A cysteine, the first of two separated by a pair of glycines, marks this site on a thioredoxin domain-containing protein from Enterobacterales. The binder is a 94-residue minibinder built from two helices. Structures and outcomes here are all computed, so every gain or loss in binding is a prediction with no experiment behind it.

Target: MWRKTVGLCALLLLLSACKQEEVAVGEVAPQLAAYDLQGKPVALEQWRGKQVYLNFWSASCGGCLAEMAALDKLSQQYQQDIVVVAINTDPEQVDIAPVLAQRNISYPVIRDQLGITQERYQVIGTPTSFMIDRNGKVTELHQGARDEKALTTLFQQWAAGA

Starting binder: DDFIDINALLLLLLAALAARRRRLRRRIQQLQQFNQQNRQENQQQQRQFQRQARRASPRERRQIQQEAQRHRRNFQAHQQQFQRRIRRIRRRLR

Predicted starting complex, target first:
């Protein structure tokens, strides 16, 4: 009894340690380890009941910057069904406030200063986006930028299928 | 002994550890490839700043040179973050 119970517990602990908190399509989205611009921790649960377009971006990423106007427009247009949440991947030393002010960005921007969220979401480059359903499960991962037409079509179809 | 062979547990553990190490090594390689692209893009952007500065008025040239300098400082900060991220992953391989 005791040896079998210890063996099973050890196996379960080993499986838990080997199964990293990593993103997978069809699975619950990993917890954020990121802070808003006022330094408050942010959790995905804040947007429960809405579809979340989680977008990893950098101030030095031309494709990221090119998407911002379209994402801001779509975030306002579909605000009843979809929230755009942008996770900045720049180190803390990089000032992102001018970038956001110049573009009048209205969607939530949070910072992954320690890079923990990037590791959990296995983000290699930017932009990288994740579509998260109303239940907090990842339904799609996309690497690279989309143009305004592609983003518009995506949001229209996603909101209609909700 | 009864339901789980100790040798089978060891083999599962070793296989899981090997798979984890392989995933971490692949992630390092992907990050290094992405960082190489970032270095190339930084070089192209700095050349573009130089071309813009050559065509600009003296006042505009100063603004372009200040922007180029800010871009270089931000790129250096990104390189430091990249190295810290690589070191963090390598510690998990030890």
């Amino acid at each position: 009894m005791w040896r079998k119970t210890v063996g099973l517990c050890a196996l379960l602990l080993l499986l838990s340690a080997c199964k990293q908190e990593e993103v997978a399509v069809g699975e619950v989205a990993p917890q954020l380890a990121a802070y808003d611009l006022q330094g408050k921790p942010v959790a995905l649960e804040q947007w429960r009941g809405k579809q979340v377009y989680l977008n990893f971006w950098s101030a030095s990423c031309g494709g990221c910057l090119a998407e911002m106007a379209a994402l801001d427009k779509l975030s306002q247009q579909y605000q009843q069904d979809i929230v755009v949440v942008a996770i900045n991947t720049d180190p803390e030393q990089v000032d992102i406030a001018p970038v956001l002010a110049q573009r009048n960005i209205s969607y939530p921007v949070i910072r992954d200063q320690l890079g923990i969220t990037q590791e959990r979401y296995q983000v290699i480059g930017t932009p990288t986006s994740f579509m998260i359903d109303r239940n907090g499960k990842v339904t799609e991962l996309h690497q690279g930028a989309r143009d305004e037409k592609a983003l518009t079509t995506l949001f229209q179809q996603w909101a209609a299928g909700a | 002994d009864d339901f789980i062979d100790i040798n089978a547990l060891l083999l599962l553990l070793l296989a899981a550890l090997a798979a984890r190490r392989r995933r971490l090594r692949r992630r390092i390689q992907q990050l290094q490839q992405f960082n190489q692209q970032n270095r190339q893009e930084n070089q192209q952007q700095q050349r573009q700043f130089q071309r813009q500065a050559r065509r600009a008025s003296p006042r505009e040239r100063r603004q372009i040179q200040q922007e180029a300098q800010r871009h270089r400082r931000n790129f250096q900060a990104h390189q430091q973050q990249f190295q810290r991220r690589i070191r963090r992953i390598r510690r998990r391989l030890r």

The cysteine is the target's C61. At the start, the binder's first helix lays Q30, L31 and F34 against the target loop carrying I124 and G125, while its second helix runs past target T89 to V94. Each variant is compared with its parent, the best design up to that point.

L31->V scores far below the parent. The binder's leucine rests against target I124, and with valine the complex can no longer be placed reliably. Valine is shorter and less comfortable in a helix, so lost reach and a weaker helix are both plausible causes.

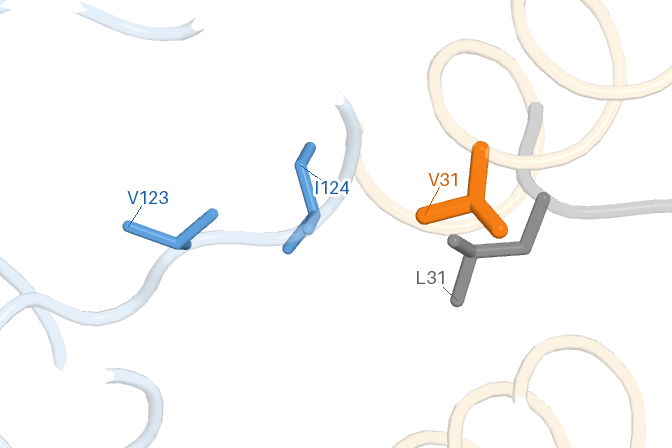
L31->V beside target V123 and I124, with the old side chain gray, the new one orange and target residues blue. Here and below, any dashes link polar atoms that lie close in one sampled model; the text counts only contacts that most of the models share.

A8->E/H71->F/N74->A scores above the parent and takes its place. Binder position 8 has no lasting contact either way. H71 had none either, but phenylalanine covers target S60, C61, G62 and L65, and A74 adds target A59 and S60 to the asparagine's contact with V94. Binder E67 and R70 also engage the target helix bearing P98, Q102 and R103, while R27 and R88 each lose a polar contact. Burying nonpolar surface around the cysteine is a likely benefit, though the mutations cannot be credited separately.

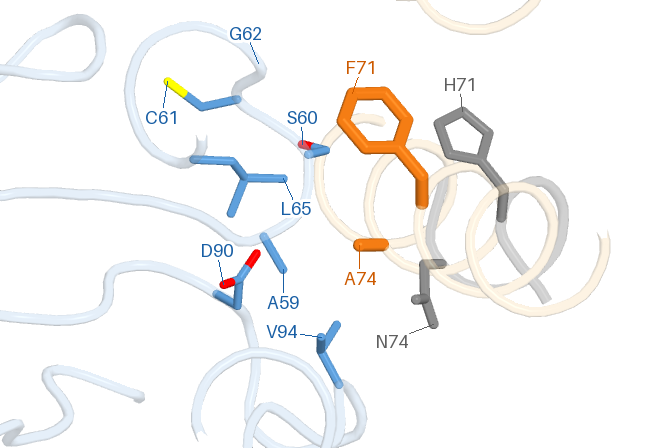
N74->A and H71->F among target A59 to G62, L65 and V94.

With F3->R/I4->E/E67->M, the design falls far below the parent. Near the binder's N-terminus, light contacts with target R3 and G7 disappear. In the second helix, E67 gives up a hydrogen bond to target Q102 and a salt bridge to target R103, leaving methionine just grazing Q102. Losing that charge pair may be the larger cost.

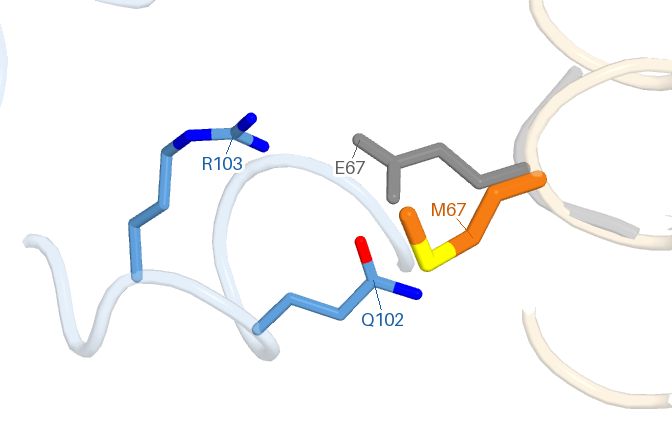
E67->M opposite target Q102 and R103.

F3->L/L9->H/R85->A also lands far below the parent. Binder position 3 loses target R3, although H9 sits closer against target G7 than leucine did. Alanine cannot replace the hydrogen bond from binder R85 to the backbone of target V123, and the salt bridge between binder R27 and target E119 goes too. The small gains along the target's N-terminal helix apparently do not compensate.

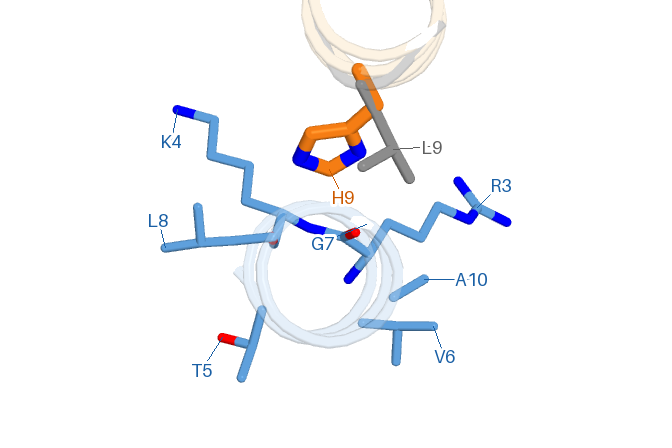
L9->H alongside target R3 to L8 and A10.

R23->K/R27->K/N38->W scores above the parent and is carried forward. Where binder R23 only brushed target C18, lysine forms a salt bridge with target E22. K27 trades the arginine's bridge to target E119 for contact with I124. W38 reaches target S60, which asparagine did not, lying against it and hydrogen bonding to its backbone. Tryptophan offers both a broad face and a donor, but the gain belongs to the three mutations together.

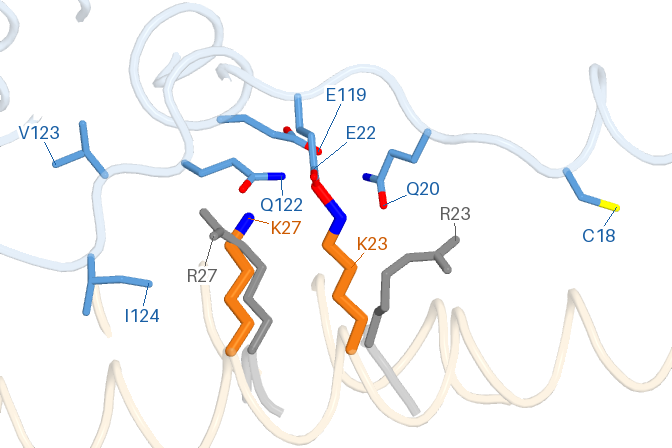
R27->K and R23->K near target C18, E22, E119 and I124.

On its own, F71->L scores below the parent. The binder's ring spans target A59 through G62 and L65, whereas leucine only skims A59, S60 and L65. Binder R70, A74 and F75 each lose a contact as well. Hydrophobicity alone seems insufficient here, probably because this patch of small residues needs a broad, flat partner.

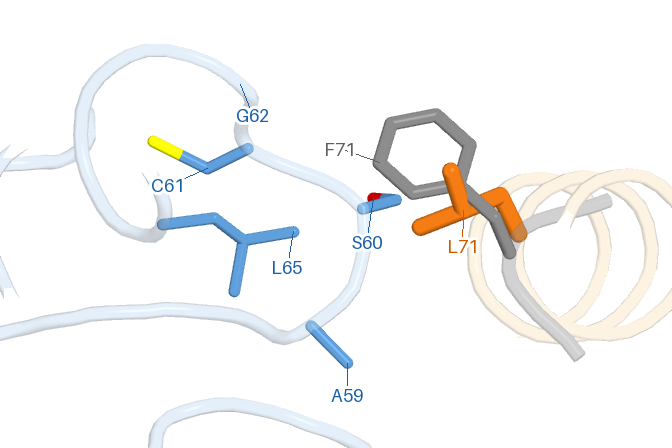
F71->L over target A59 to G62 and L65.

Q30->I/F71->L/A74->M puts the design far below the parent, with no dependable binding arrangement. The parent uses these positions to touch target I124, the cysteine patch and V94. The drop exceeds that of F71->L alone, which suggests an added cost from branching at 30, bulk at 74, or both.

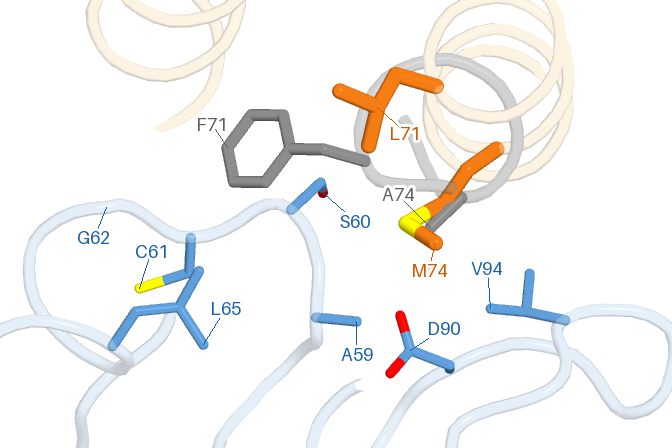
A74->M and F71->L near target A59 to G62, L65 and V94.

The variant L9->A/F34->M/A74->H scores far below the parent. The binder docks differently: position 9 leaves target L11, position 34 moves from target G125 to Q143, and H74 hydrogen bonds to target S60 and T126 instead of nestling against A59, S60 and V94. Histidine may not fit the alanine's space, and the new bonds come with a less favorable arrangement overall.

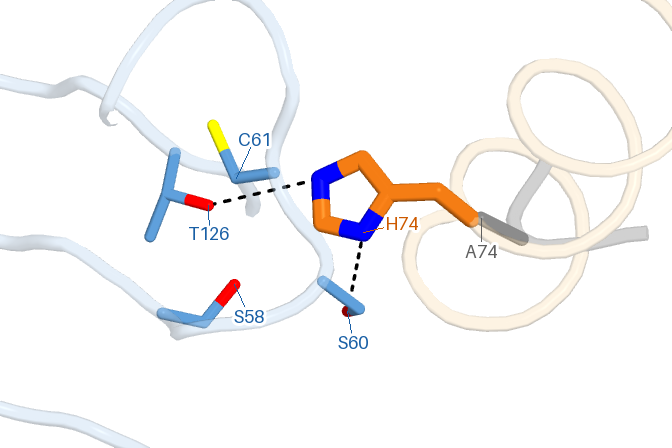
A74->H near target S58, S60, C61 and T126, with the old binder laid onto the new pose.

A77->G, the removal of one methyl group, scores far below the parent. The binder's alanine lies against target Q93, while glycine makes only glancing contact with P91 and Q93. That change hardly explains so large a drop, especially as binder I4 and F34 gain contacts. Glycine may be loosening the second helix in the middle of its binding face.

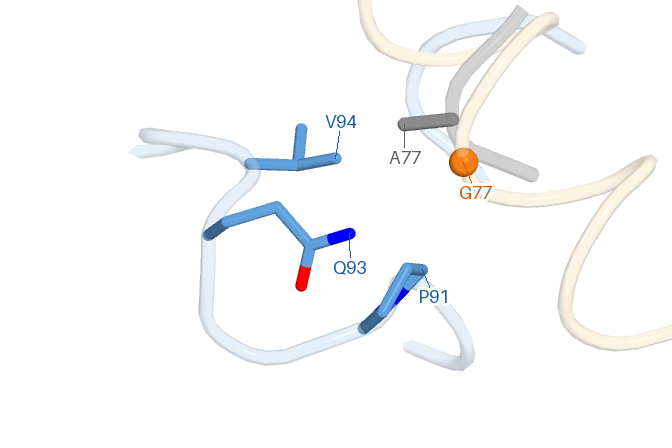
A77->G facing target P91, Q93 and V94.

E67->I/F71->H/A74->K comes out far below the parent, and the binder finds no convincing placement. Isoleucine cannot pair with target R103, histidine puts a smaller, more polar ring at the cysteine patch, and lysine brings length and charge to the space by target A59 and V94. Any of these could contribute.

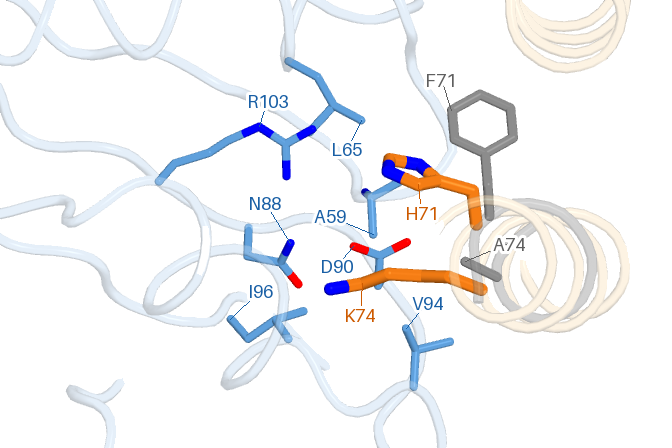
A74->K and F71->H near target A59, L65, D90 and V94, with the variant laid onto the earlier design's pose.

I4->A/E67->R/A77->K likewise scores far below the parent. The modelled complex is too uncertain to read contacts from. Binder I4 had little to lose at target G7, but arginine at 67 would face the like charge of target R103, and lysine at 77 may crowd target Q93.

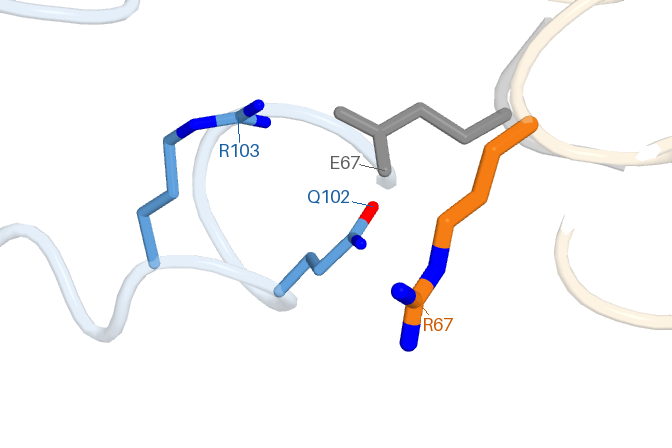
E67->R opposite target Q102 and R103, with the variant laid onto the earlier design's pose.

For E67->D/R70->K/R85->N, the result is far below the parent, again without a trustworthy complex. In the parent, binder E67 and R70 both hydrogen bond to target Q102, and R85 to the backbone of target V123. All three replacements stay polar, and two keep their charge, but all are shorter. Reach and hydrogen-bond geometry therefore seem to matter as well as charge.

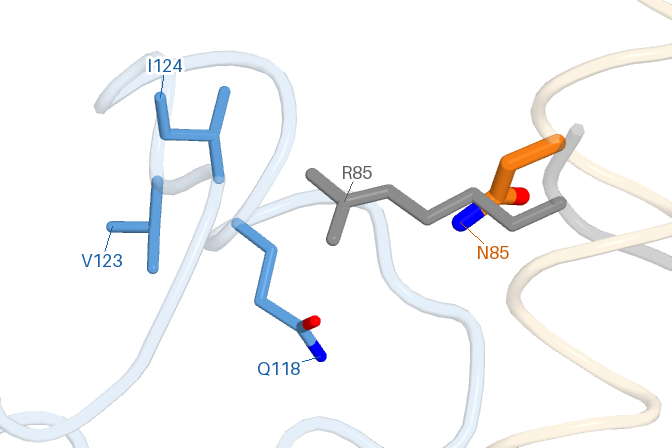
R85->N near target Q118, V123 and I124.

I4->F scores about level with the parent, which stays. This binder loop residue goes from brushing target G7 to brushing target K4. The ring apparently finds nowhere to bury itself.

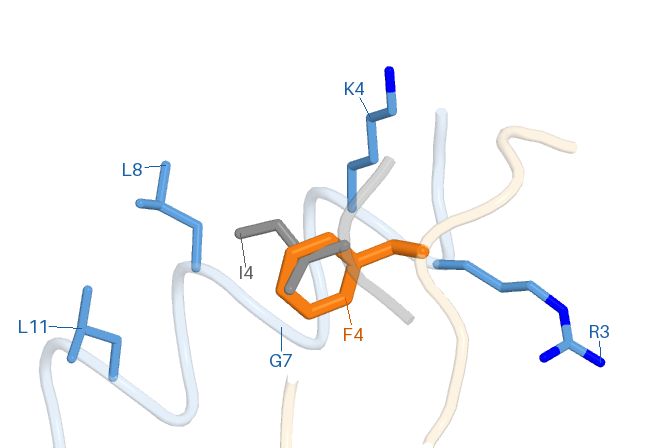
I4->F beside target R3, K4, G7, L8 and L11.

Q81->K scores above the parent and succeeds it. The binder's lysine keeps the glutamine's contact with target P91 and adds a hydrogen bond to the backbone of target T89. Binder F3, L9 and R85 pick up contacts too. Lysine's flexible chain can plausibly lie along the proline while its amine reaches a carbonyl, and a positive charge may suit the neighborhood of target D90 and D112.

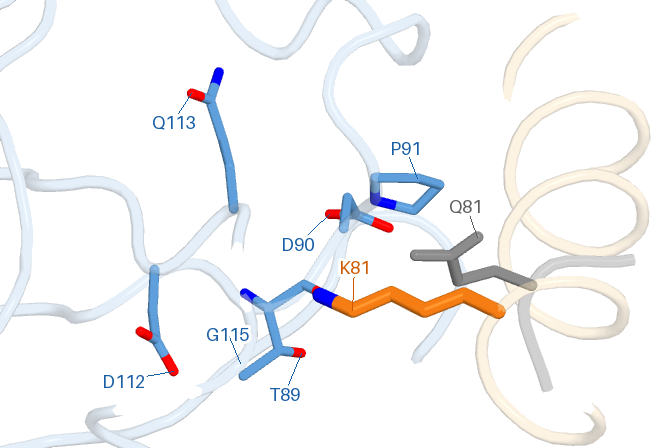
Q81->K near target T89, D90, P91 and D112.

I4->L/R54->Q/Q63->E scores much the same as the parent and is not kept. Leucine grazes target K4 and L8 just as isoleucine does, and binder positions 54 and 63 stay clear of the target. The interface is essentially unchanged.

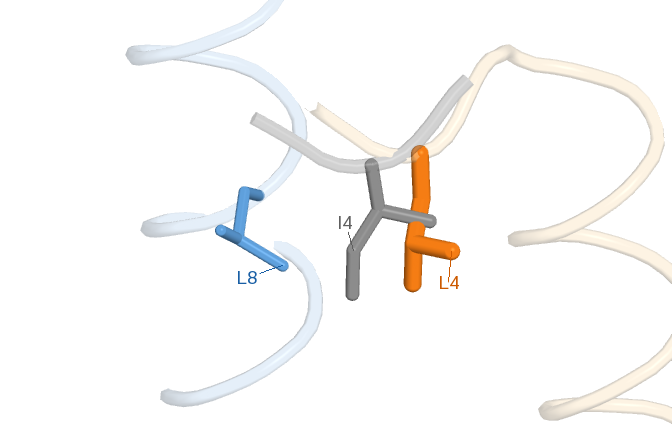
I4->L beside target L8.

F3->M/W38->T/A74->L drops far below the parent, leaving the binder's position unresolved. The parent's F3 touches target M1, but the other two mutations lie nearer the center of the site. Threonine probably cannot reach the backbone of target S60 as tryptophan does, and leucine may be too large for the gap at target A59 and V94.

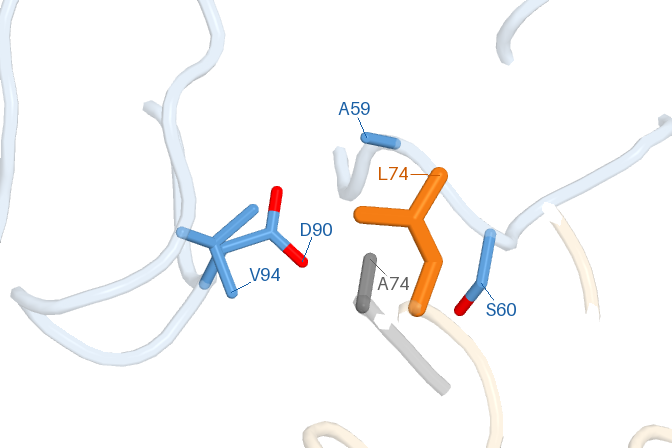
A74->L among target A59, S60, D90 and V94.

F34->N/Q45->D/H78->E scores roughly even with the parent, which is retained. Binder N34 replaces the ring's contact with target G125 by touching I124 and hydrogen bonding to its backbone, while position 45 still only skims target G62. E78 loses the histidine's hydrogen bonds to target T89 and D90 and sets a negative charge beside that aspartate. This looks costly, but the new bond and extra contact between binder W38 and target S58 and S60 may offset it.

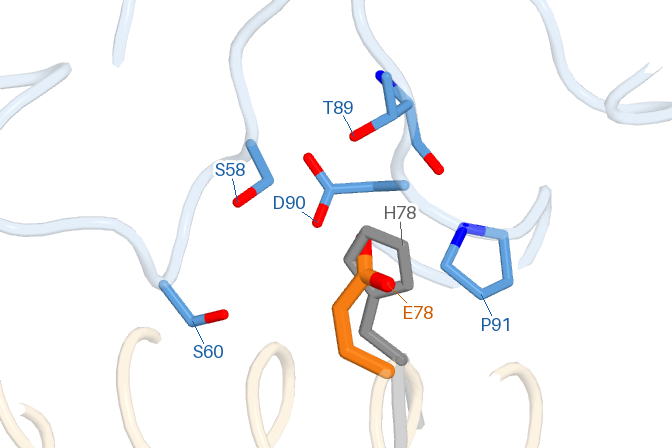
H78->E near target T89, D90 and P91.

E67->S/A77->V/R85->I scores far below the parent and yields no reliable complex. Serine cannot form the salt bridge to target R103, and valine adds a branched side chain against target Q93. Isoleucine has none of the polar groups with which binder R85 now pairs with target E119 and bonds to the backbone of V123 and I124. Both ends of the second helix's binding face probably suffer.

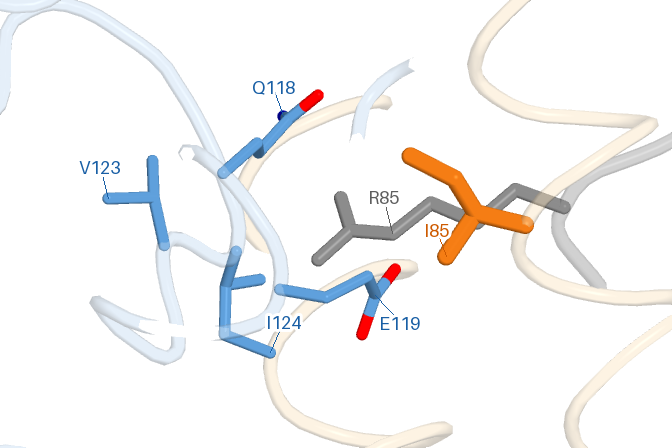
R85->I near target Q118, E119, V123 and I124, with the variant laid onto the earlier design's pose.

The best design overall carries A8->E/R23->K/R27->K/N38->W/H71->F/N74->A/Q81->K. It scores far above the starting binder, and its interface is predicted with confidence.

Final binder: DDFIDINELLLLLLAALAARRRKLRRKIQQLQQFNQQWRQENQQQQRQFQRQARRASPRERRQIQQEAQRFRRAFQAHQQKFQRRIRRIRRRLR

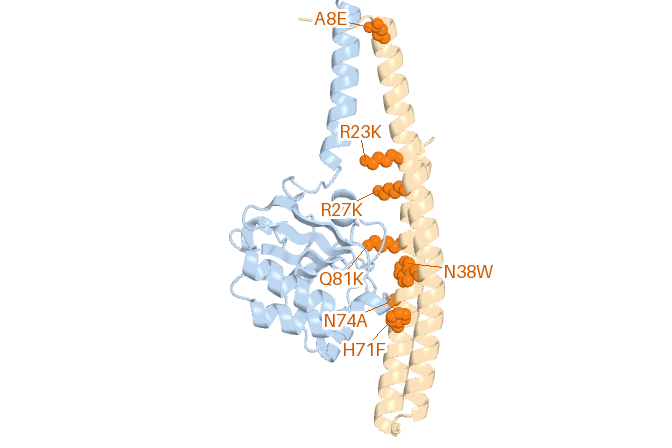
The whole final complex, with the target pale blue, the binder pale orange and side chains that differ from the start as orange spheres.

The predictions favor a binder that covers the target's C61 patch with phenylalanine at 71, keeps leucine at 31 against target I124, and places lysine at 81 by target T89 and P91. Alanine is favored at 77, where glycine is costly. Each of these preferences rests on a single mutation.

Combined mutations suggest the rest, with less certainty. Binder position 74 seems to need a small side chain against target A59 and V94, and tryptophan suits 38 beside target S60. Long, charged side chains hold the edges: binder E67 and R70 at target Q102 and R103, R85 at target E119 and the V123 and I124 backbone, and K23 and K27 at target E22 and E119. Binder position 4 is tolerant among the larger hydrophobic residues, as are 54 and 63 of the polar swaps tried, and 34 and 78 can change together at little predicted cost. The changes to avoid are bulk at 74 or 77, a smaller side chain at 31 or 71, and shortening or neutralizing the residues at 67 and 85, or reversing the charge at 67.